The starting design was a nanobody set against an archaeal DUF5615 domain-containing protein, with its three CDR loops and part of its framework resting on a largely helical patch.

The target sequence: MKFKIDENLPFILKKLIEKEGNFEVDSVYYEGLAGITDIRLLEVCFKEKRILITLDTDFITTDQSHYGIIILRSRKQGKNAIRALFTDFLNNFTLEESKKKITIIEPTQIRIRND

The starting nanobody: QVQLVESGGALVQPGGSLRLSCAASGFTFSSYISSWYRQAPGKEREWVAAISNIRGIISYEDSVKGRFTISRDDARNTVYLQMNSLKPEDTAVYYCARKVIEGDKRTYYWGQGTQVTVSS

Backbone model:
């Protein structure tokens, strides 16, 4: 499985995903895609069969085709808070559960929107 | 030594049932997520189902939902996959895996696999 981390997410998430198994992870920041629109970003992810990881809650209601979207909804915007939120997800779920789904990770719950 | 051993794979007719077992040994006092994966010839390994001993969360891949049931027996350190209403597309080698959580460390362990064949 393949992932793409949005430009606003800390690079530590790439390392966390890579430790979970044989997963390929791209970063919008390091792929030179900074400033890309949400529509174009999701098009790239879909074409590449990548699960998008983002802070952008606008994706919750998307009708656009996707290969999976993981949305981190943190009350705190710090690197450590985001890392802790994603680590809690990894301690309770496998990454495969997010394929072709919209997974919303919150401090108190994990919600899944099936499409 | 840490080990996962699958059993229960067999040849069955469409519409039949099988129960797979994943016996774990050498694991002590750990939080974990146990999962079933399957791999058909010439295809990538795909996730089937998962169960956690932390929050009791159970999840299924869409194509098996309602037909397969994952469960665990902590006393025997064993995880099961009950497979009902089997279809030819369920034919695969079935692997169990366990993600063990120890503080900040997460480690995956894999079994050797058991063959399930659904055919007339």
């Amino acid at each position: 499985m393949k992932f793409k981390i949005d430009e606003n997410l800390p690079f530590i998430l790439k390392k966390l995903i890579e430790k979970e198994g044989n997963f390929e992870v791209d970063s919008v920041y390091y792929e030179g895609l900074a400033g890309i629109t949400d529509i174009r970003l999701l098009e790239v992810c879909f074409k590449e069969k990548r699960i998008l990881i983002t802070l952008d809650t606008d994706f919750i209601t998307t009708d656009q085709s996707h290969y999976g979207i993981i949305i981190l909804r943190s009350r705190k915007q710090g690197k450590n808070a985001i890392r802790a939120l994603f680590t809690d997800f990894l301690n309770n779920f496998t990454l495969e559960e997010s394929k072709k789904k919209i997974t919303i990770i919150e401090p108190t719950q994990i919600r899944i929107r099936n499409d | 030594q840490v080990q996962l051993v699958e059993s229960g794979g067999a040849l069955v007719q469409p519409g039949g049932s099988l129960r797979l077992s994943c016996a774990a040994s050498g694991f002590t006092f750990s939080s974990y997520i146990s999962s079933w994966y399957r791999q058909a010839p010439g295809k990538e390994r795909e996730w089937v189902a998962a169960i956690s001993n932390i929050r009791g969360i159970i999840s299924y891949e869409d194509s098996v939902k309602g037909r397969f049931t994952i469960s665990r027996d902590d006393a025997r350190n064993t995880v099961y996959l009950q497979m009902n209403s089997l279809k030819p597309e369920d034919t695969a080698v079935y692997y169990c895996a366990r993600k063990v959580i120890e503080g900040d460390k997460r480690t995956y362990y894999w079994g050797q696999g058991t063959q399930v064949t659904v055919s007339s």

Every structure and outcome here was computed rather than measured, with binding judged from how favorable each predicted interface looked. Numbering is sequential along each chain, not by an antibody scheme.

The binder's Ile33, Ile57 and Ile101 gathered around the target's Asn91, Asn92 and Phe93. Around them, binder Lys99 and Arg106 paired with target Glu20, binder Arg55 with target Asp88, and binder Asp62 with target Lys101. The nanobody's Tyr37, Trp47 and Ser59 covered the target's Glu96 and Glu97. This design was the current lead until a candidate outranked it.

The first candidate carried Arg106Gln in CDR3, where arginine formed a salt bridge with target Glu20 and leaned on Leu90. It was predicted to bind far worse. No reliable pose emerged, but a shorter, neutral amide was probably a poor partner for the glutamate.

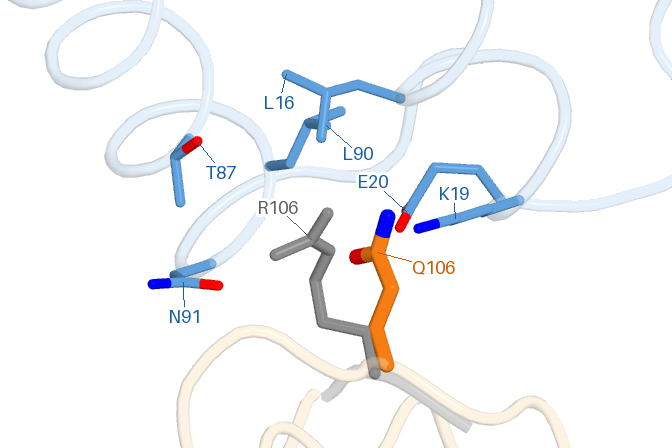
Arg106Gln is overlaid on the earlier pose, with the old side chain gray, the new one orange, and target residues including Glu20 and Leu90 blue. Dashes in these pictures mark polar contacts in a single prediction; some don't hold up in repeat predictions, and the text doesn't count them.

Lys99Leu changed the CDR3 lysine that paired with target Glu20 and hydrogen-bonded to the backbone of Leu90 and Phe93. This candidate ranked lower and could not be placed with confidence. Leucine offers neither charge nor a side-chain hydrogen-bond donor, which may explain the drop.

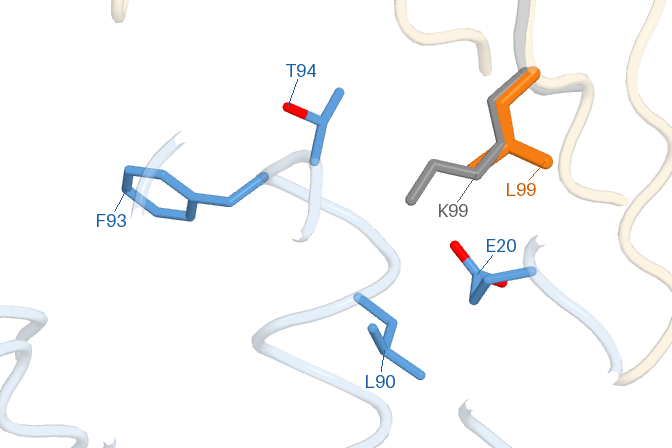
Lys99Leu is overlaid on the earlier pose beside target Glu20, Leu90 and Phe93.

In CDR2, Arg55Met replaced an arginine that bridged to target Asp88 and lay against Asn92. Predicted affinity was about the same. Methionine only grazed Asn92, but new hydrogen bonds, from binder Arg106 to target Asn91 and binder Tyr108 to target Glu20, may have offset the lost salt bridge.

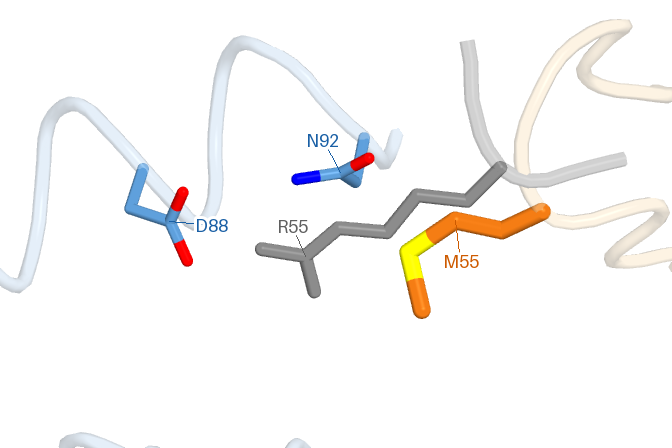
Arg55Met is shown with target Asp88 and Asn92.

Arg55Gly altered the same partner of target Asp88 and Asn92. It underperformed badly in silico, with no trustworthy pose. Since methionine had been tolerated, the likely problem was less the charge than the missing side chain or a looser loop.

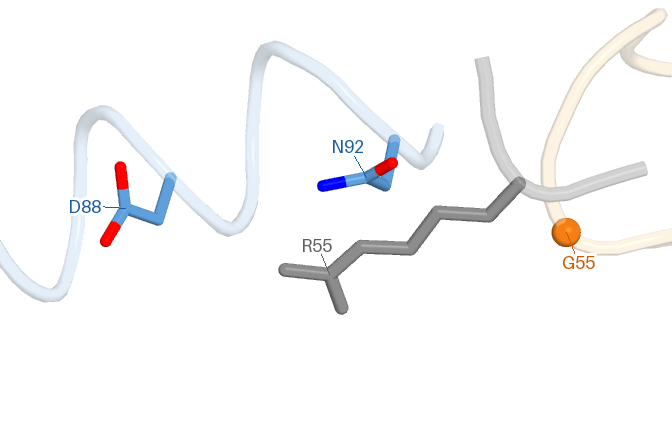
Arg55Gly is shown with target Asp88 and Asn92.

Next came Ile57Tyr, at a CDR2 position resting on target Phe93. It was predicted to bind better and became the current lead. Tyrosine kept the same partner, and its broad ring plausibly fitted the phenylalanine better than a branched aliphatic chain had.

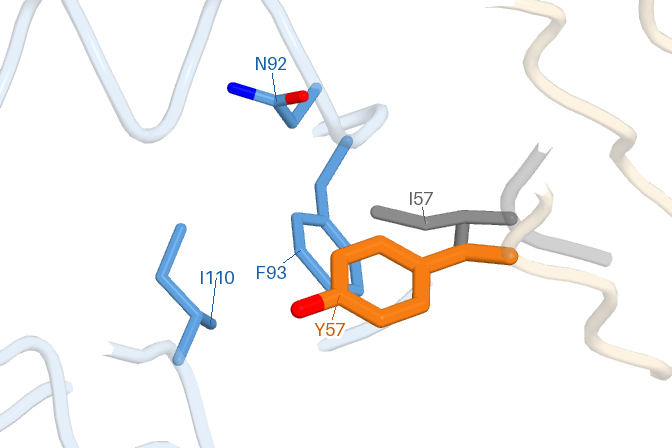
Ile57Tyr appears beside target Asn92, Phe93 and Ile110.

On that background, Ser59Arg replaced a CDR2 serine that touched and hydrogen-bonded to target Glu97. The candidate ranked higher and took over as the current lead. Arginine formed a salt bridge with Glu97, lay against Phe93 and hydrogen-bonded to the backbone of Asn92, so both its length and its charge probably helped. Nearby, binder Ile54 reached target Asn91, while binder Arg55 and Tyr57 gained hydrogen bonds to the target backbone at Thr108 and Ile110, respectively.

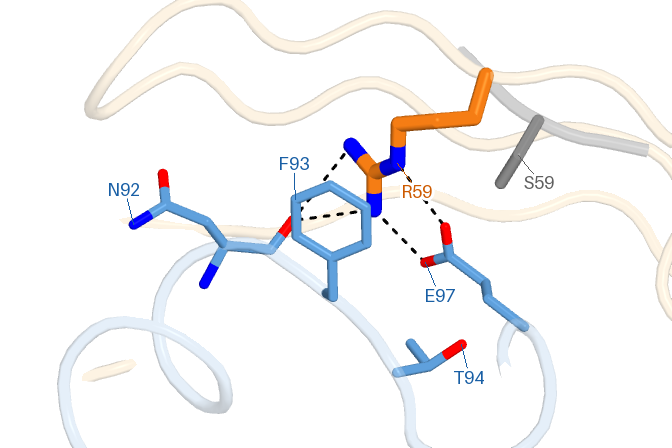
Ser59Arg appears beside target Asn92, Phe93 and Glu97.

Ile54Asp put an acid where CDR2 now touched target Asn91. The ranking hardly moved, and isoleucine stayed. Aspartate merely brushed target Asn92, suggesting that the isoleucine's contact contributed little.

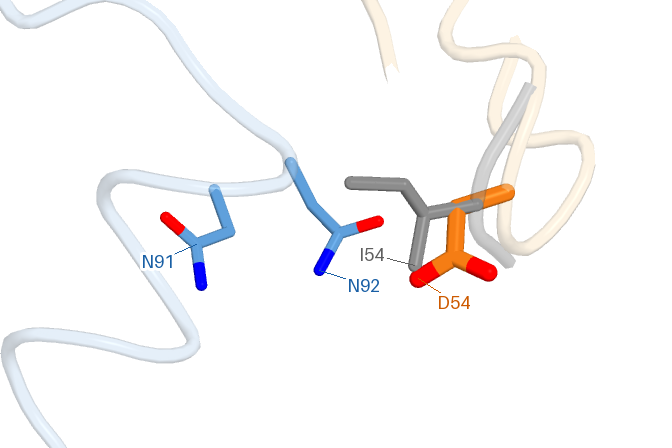
Ile54Asp is shown with target Asn91 and Asn92.

Arg59Val exchanged the arginine spanning target Asn92, Phe93 and Glu97. Predicted affinity was lower. Valine only rested against Glu97, and the pose shifted: despite some new packing, binder Ile33 and Ile54 left target Asn91, and binder Arg55 lost its bridge to target Asp88. A short nonpolar side chain apparently could not hold that arrangement.

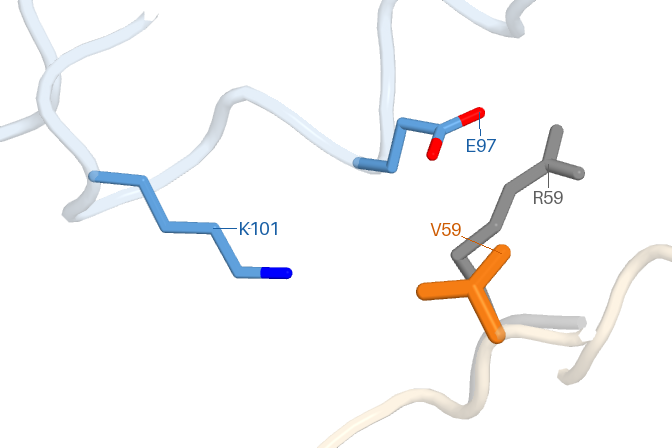
Arg59Val is shown near target Glu97 and Lys101, with the old binder overlaid on the new pose.

In CDR1, Ile33Val trimmed a side chain touching target Asn91, Asn92 and Phe93. It outperformed the current lead in silico and was carried forward. Valine contacted only Asn92, so the contacts did not explain the gain, though a smaller residue may have eased crowding.

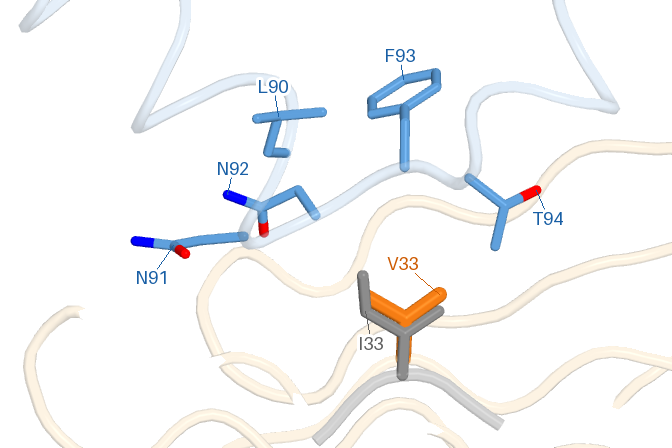
Ile33Val appears beside target Asn91, Asn92 and Phe93.

Ser31Asn changed a CDR1 residue with no lasting target contact. It ranked about level and was not kept. Asparagine found no partner either, presumably lying too far away.

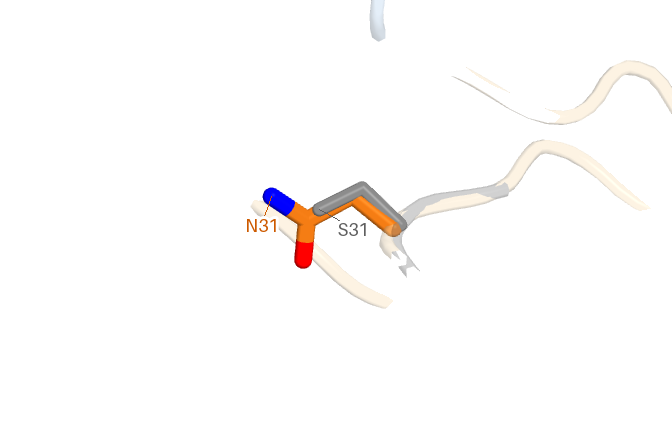
Ser31Asn is shown with no target residue close enough to draw.

Ser34Asp added a charge at another CDR1 position that did not engage the target. Predicted binding was essentially unchanged, and serine stayed. Aspartate made no steady contact, and binder Arg106 slipped off target Leu90 at little apparent cost.

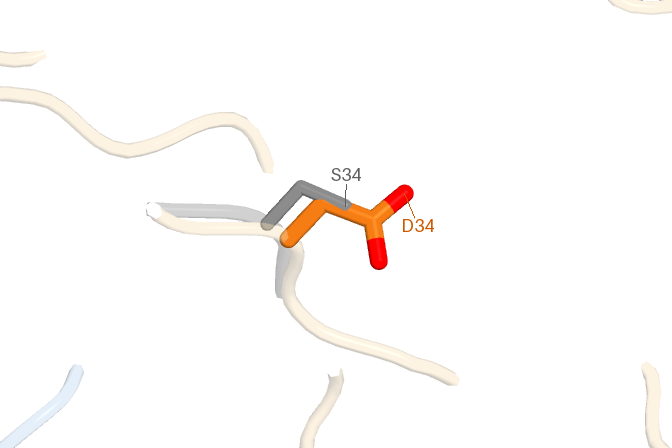
Ser34Asp is shown with no target residue in drawing range.

Lys99Asn returned to the lysine linking target Glu20 with the backbone of Leu90 and Phe93. By the model, this candidate was far less likely to bind, and its placement was uncertain. Polarity alone seemed insufficient without lysine's reach and charge.

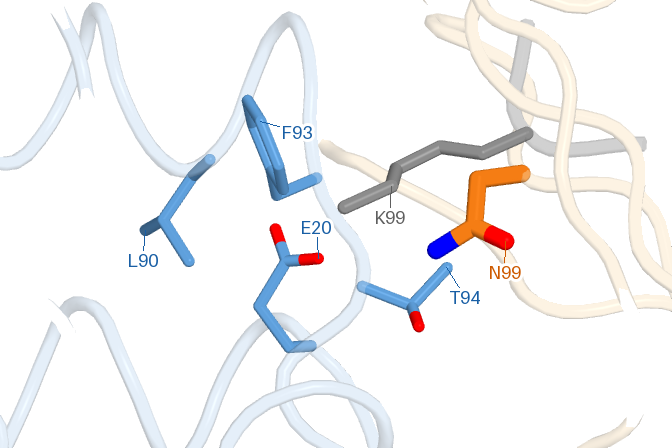
Lys99Asn is shown with target Glu20, Leu90 and Phe93.

Arg106Phe replaced an arginine that by now paired with target Glu20, touched Leu90 and hydrogen-bonded to Asn91. It was predicted to bind worse. The ring lay against Leu90 and Asn91, and CDR1 gained some packing, while binder Ile101 lost touch with target Asn91. As with glutamine, the missing salt bridge was the likeliest cost.

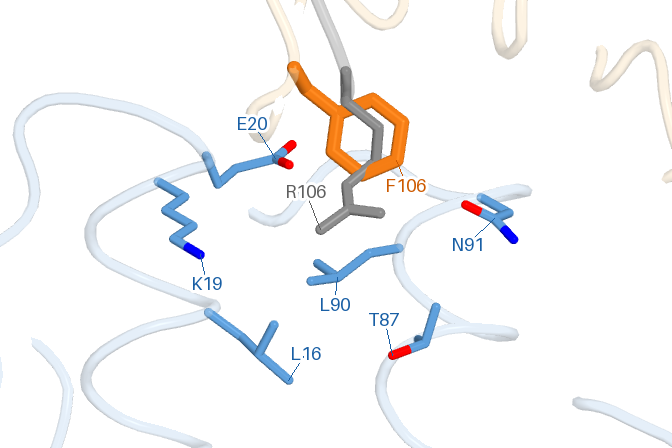
Arg106Phe appears beside target Glu20, Leu90 and Asn91.

Lys99Val put a branched side chain in place of the lysine that held target Glu20 and the nearby backbone. It ranked far lower, without a dependable pose. Together with leucine and asparagine, it pointed to a need for a long, positively charged hydrogen-bond donor.

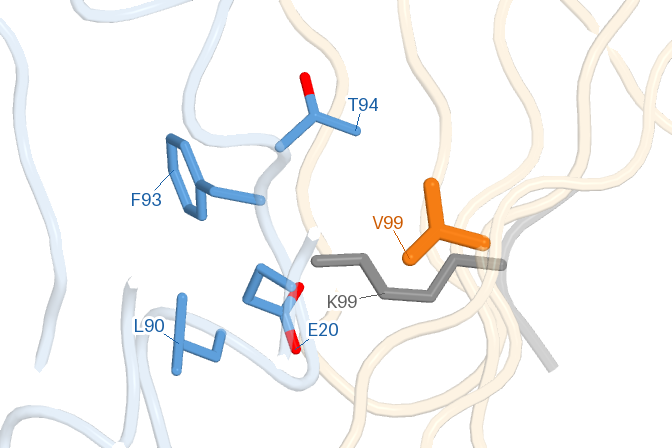
Lys99Val is overlaid on the earlier pose beside target Glu20, Leu90 and Phe93.

Arg59Ser restored the original residue where arginine engaged target Asn92, Phe93 and Glu97. It underperformed in silico. Serine hydrogen-bonded to Glu97 again, but binder Ile54 lost target Asn91, and binder Arg55 lost its hydrogen bonds to target Asn92 and Thr108. Arginine here thus seemed to support its CDR2 neighbors too.

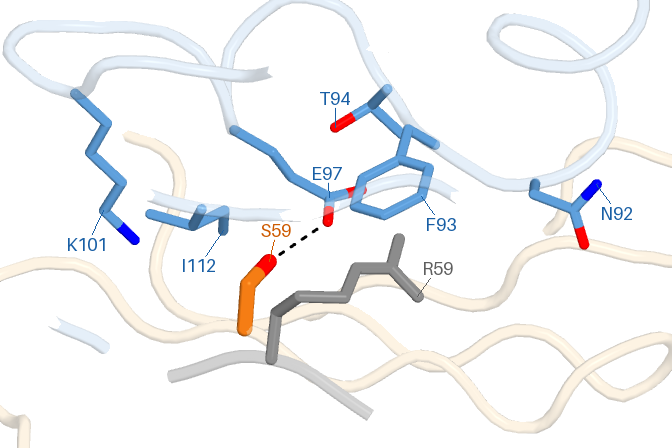
Arg59Ser is shown with target Asn92, Phe93 and Glu97.

Ile101Val shortened a CDR3 residue lying against target Asn91. Predicted affinity held steady, and the current lead stood. Valine kept the contact, so the extra carbon appeared dispensable.

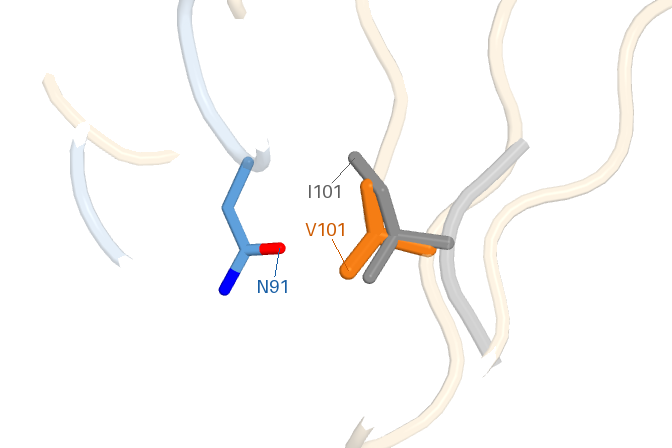
Ile101Val is shown with target Asn91.

Arg59Phe placed a ring where arginine met target Asn92, Phe93 and Glu97. It was predicted to bind far worse. Phenylalanine settled against target Phe93, Ile110 and Ile112, but arginine's polar contacts vanished, as did hydrogen bonds from binder Tyr37, Arg55 and Tyr57 to target Glu96, Thr108 and Ile110, respectively. Hydrophobic packing apparently could not replace that network.

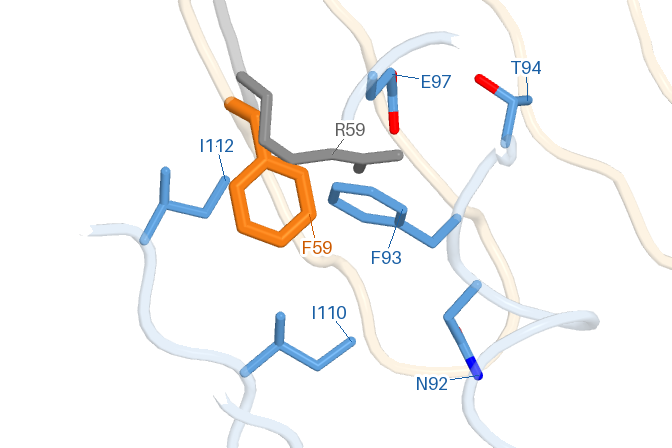
Arg59Phe appears among target Phe93, Glu97, Ile110 and Ile112.

Tyr57Ser changed the tyrosine that now covered target Asn92, Phe93 and Ile110 and hydrogen-bonded to the Ile110 backbone. Predicted affinity was far lower. Serine made no lasting contact, and binder Ser52 and Ile54 came away from target Asn92 and Asn91. A hydroxyl seemed of little use without the ring to fill the space and carry it to the target.

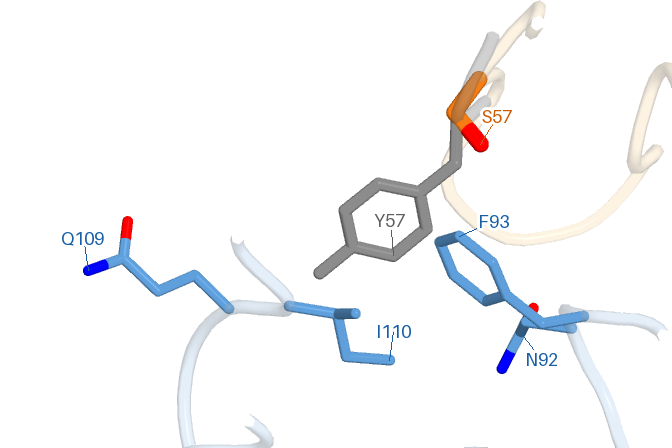
Tyr57Ser is shown with target Asn92, Phe93 and Ile110.

The best design overall combined Ile57Tyr, Ser59Arg and Ile33Val. It ranked far above the start, with a confidently predicted interface.

Its sequence: QVQLVESGGALVQPGGSLRLSCAASGFTFSSYVSSWYRQAPGKEREWVAAISNIRGYIRYEDSVKGRFTISRDDARNTVYLQMNSLKPEDTAVYYCARKVIEGDKRTYYWGQGTQVTVSS

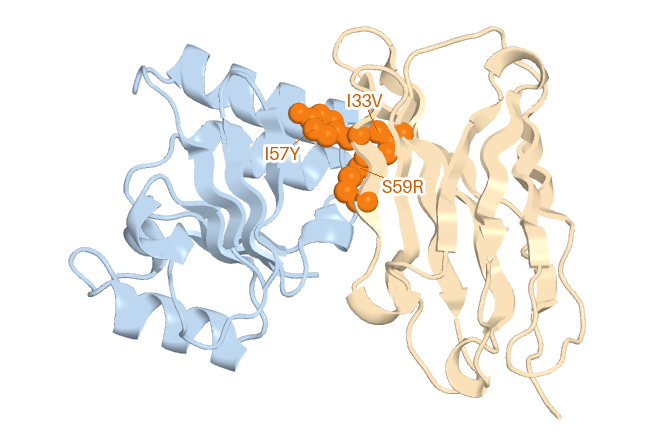
The whole final complex is shown with the target pale blue, the binder pale orange, and the side chains from Ile33Val, Ile57Tyr and Ser59Arg as orange spheres.

Against this target, the predictions favored long, positive side chains facing the glutamates: binder Lys99 and Arg106 at target Glu20, and binder Arg59 at target Glu97. Each also donated hydrogen bonds to the target's stretch from Leu90 to Phe93. They favored tyrosine at binder position 57, against target Phe93 and Ile110, and a compact valine at 33. The framework's Tyr37, Trp47 and Asp62 also contacted the target but were never varied, while binder positions 31, 34, 54 and 101 tolerated the replacements tried, and 55 accepted methionine. The things to avoid, by the model, were uncharged residues at 59, 99 or 106, even ones offering new packing, along with glycine at 55 and a small side chain at 57.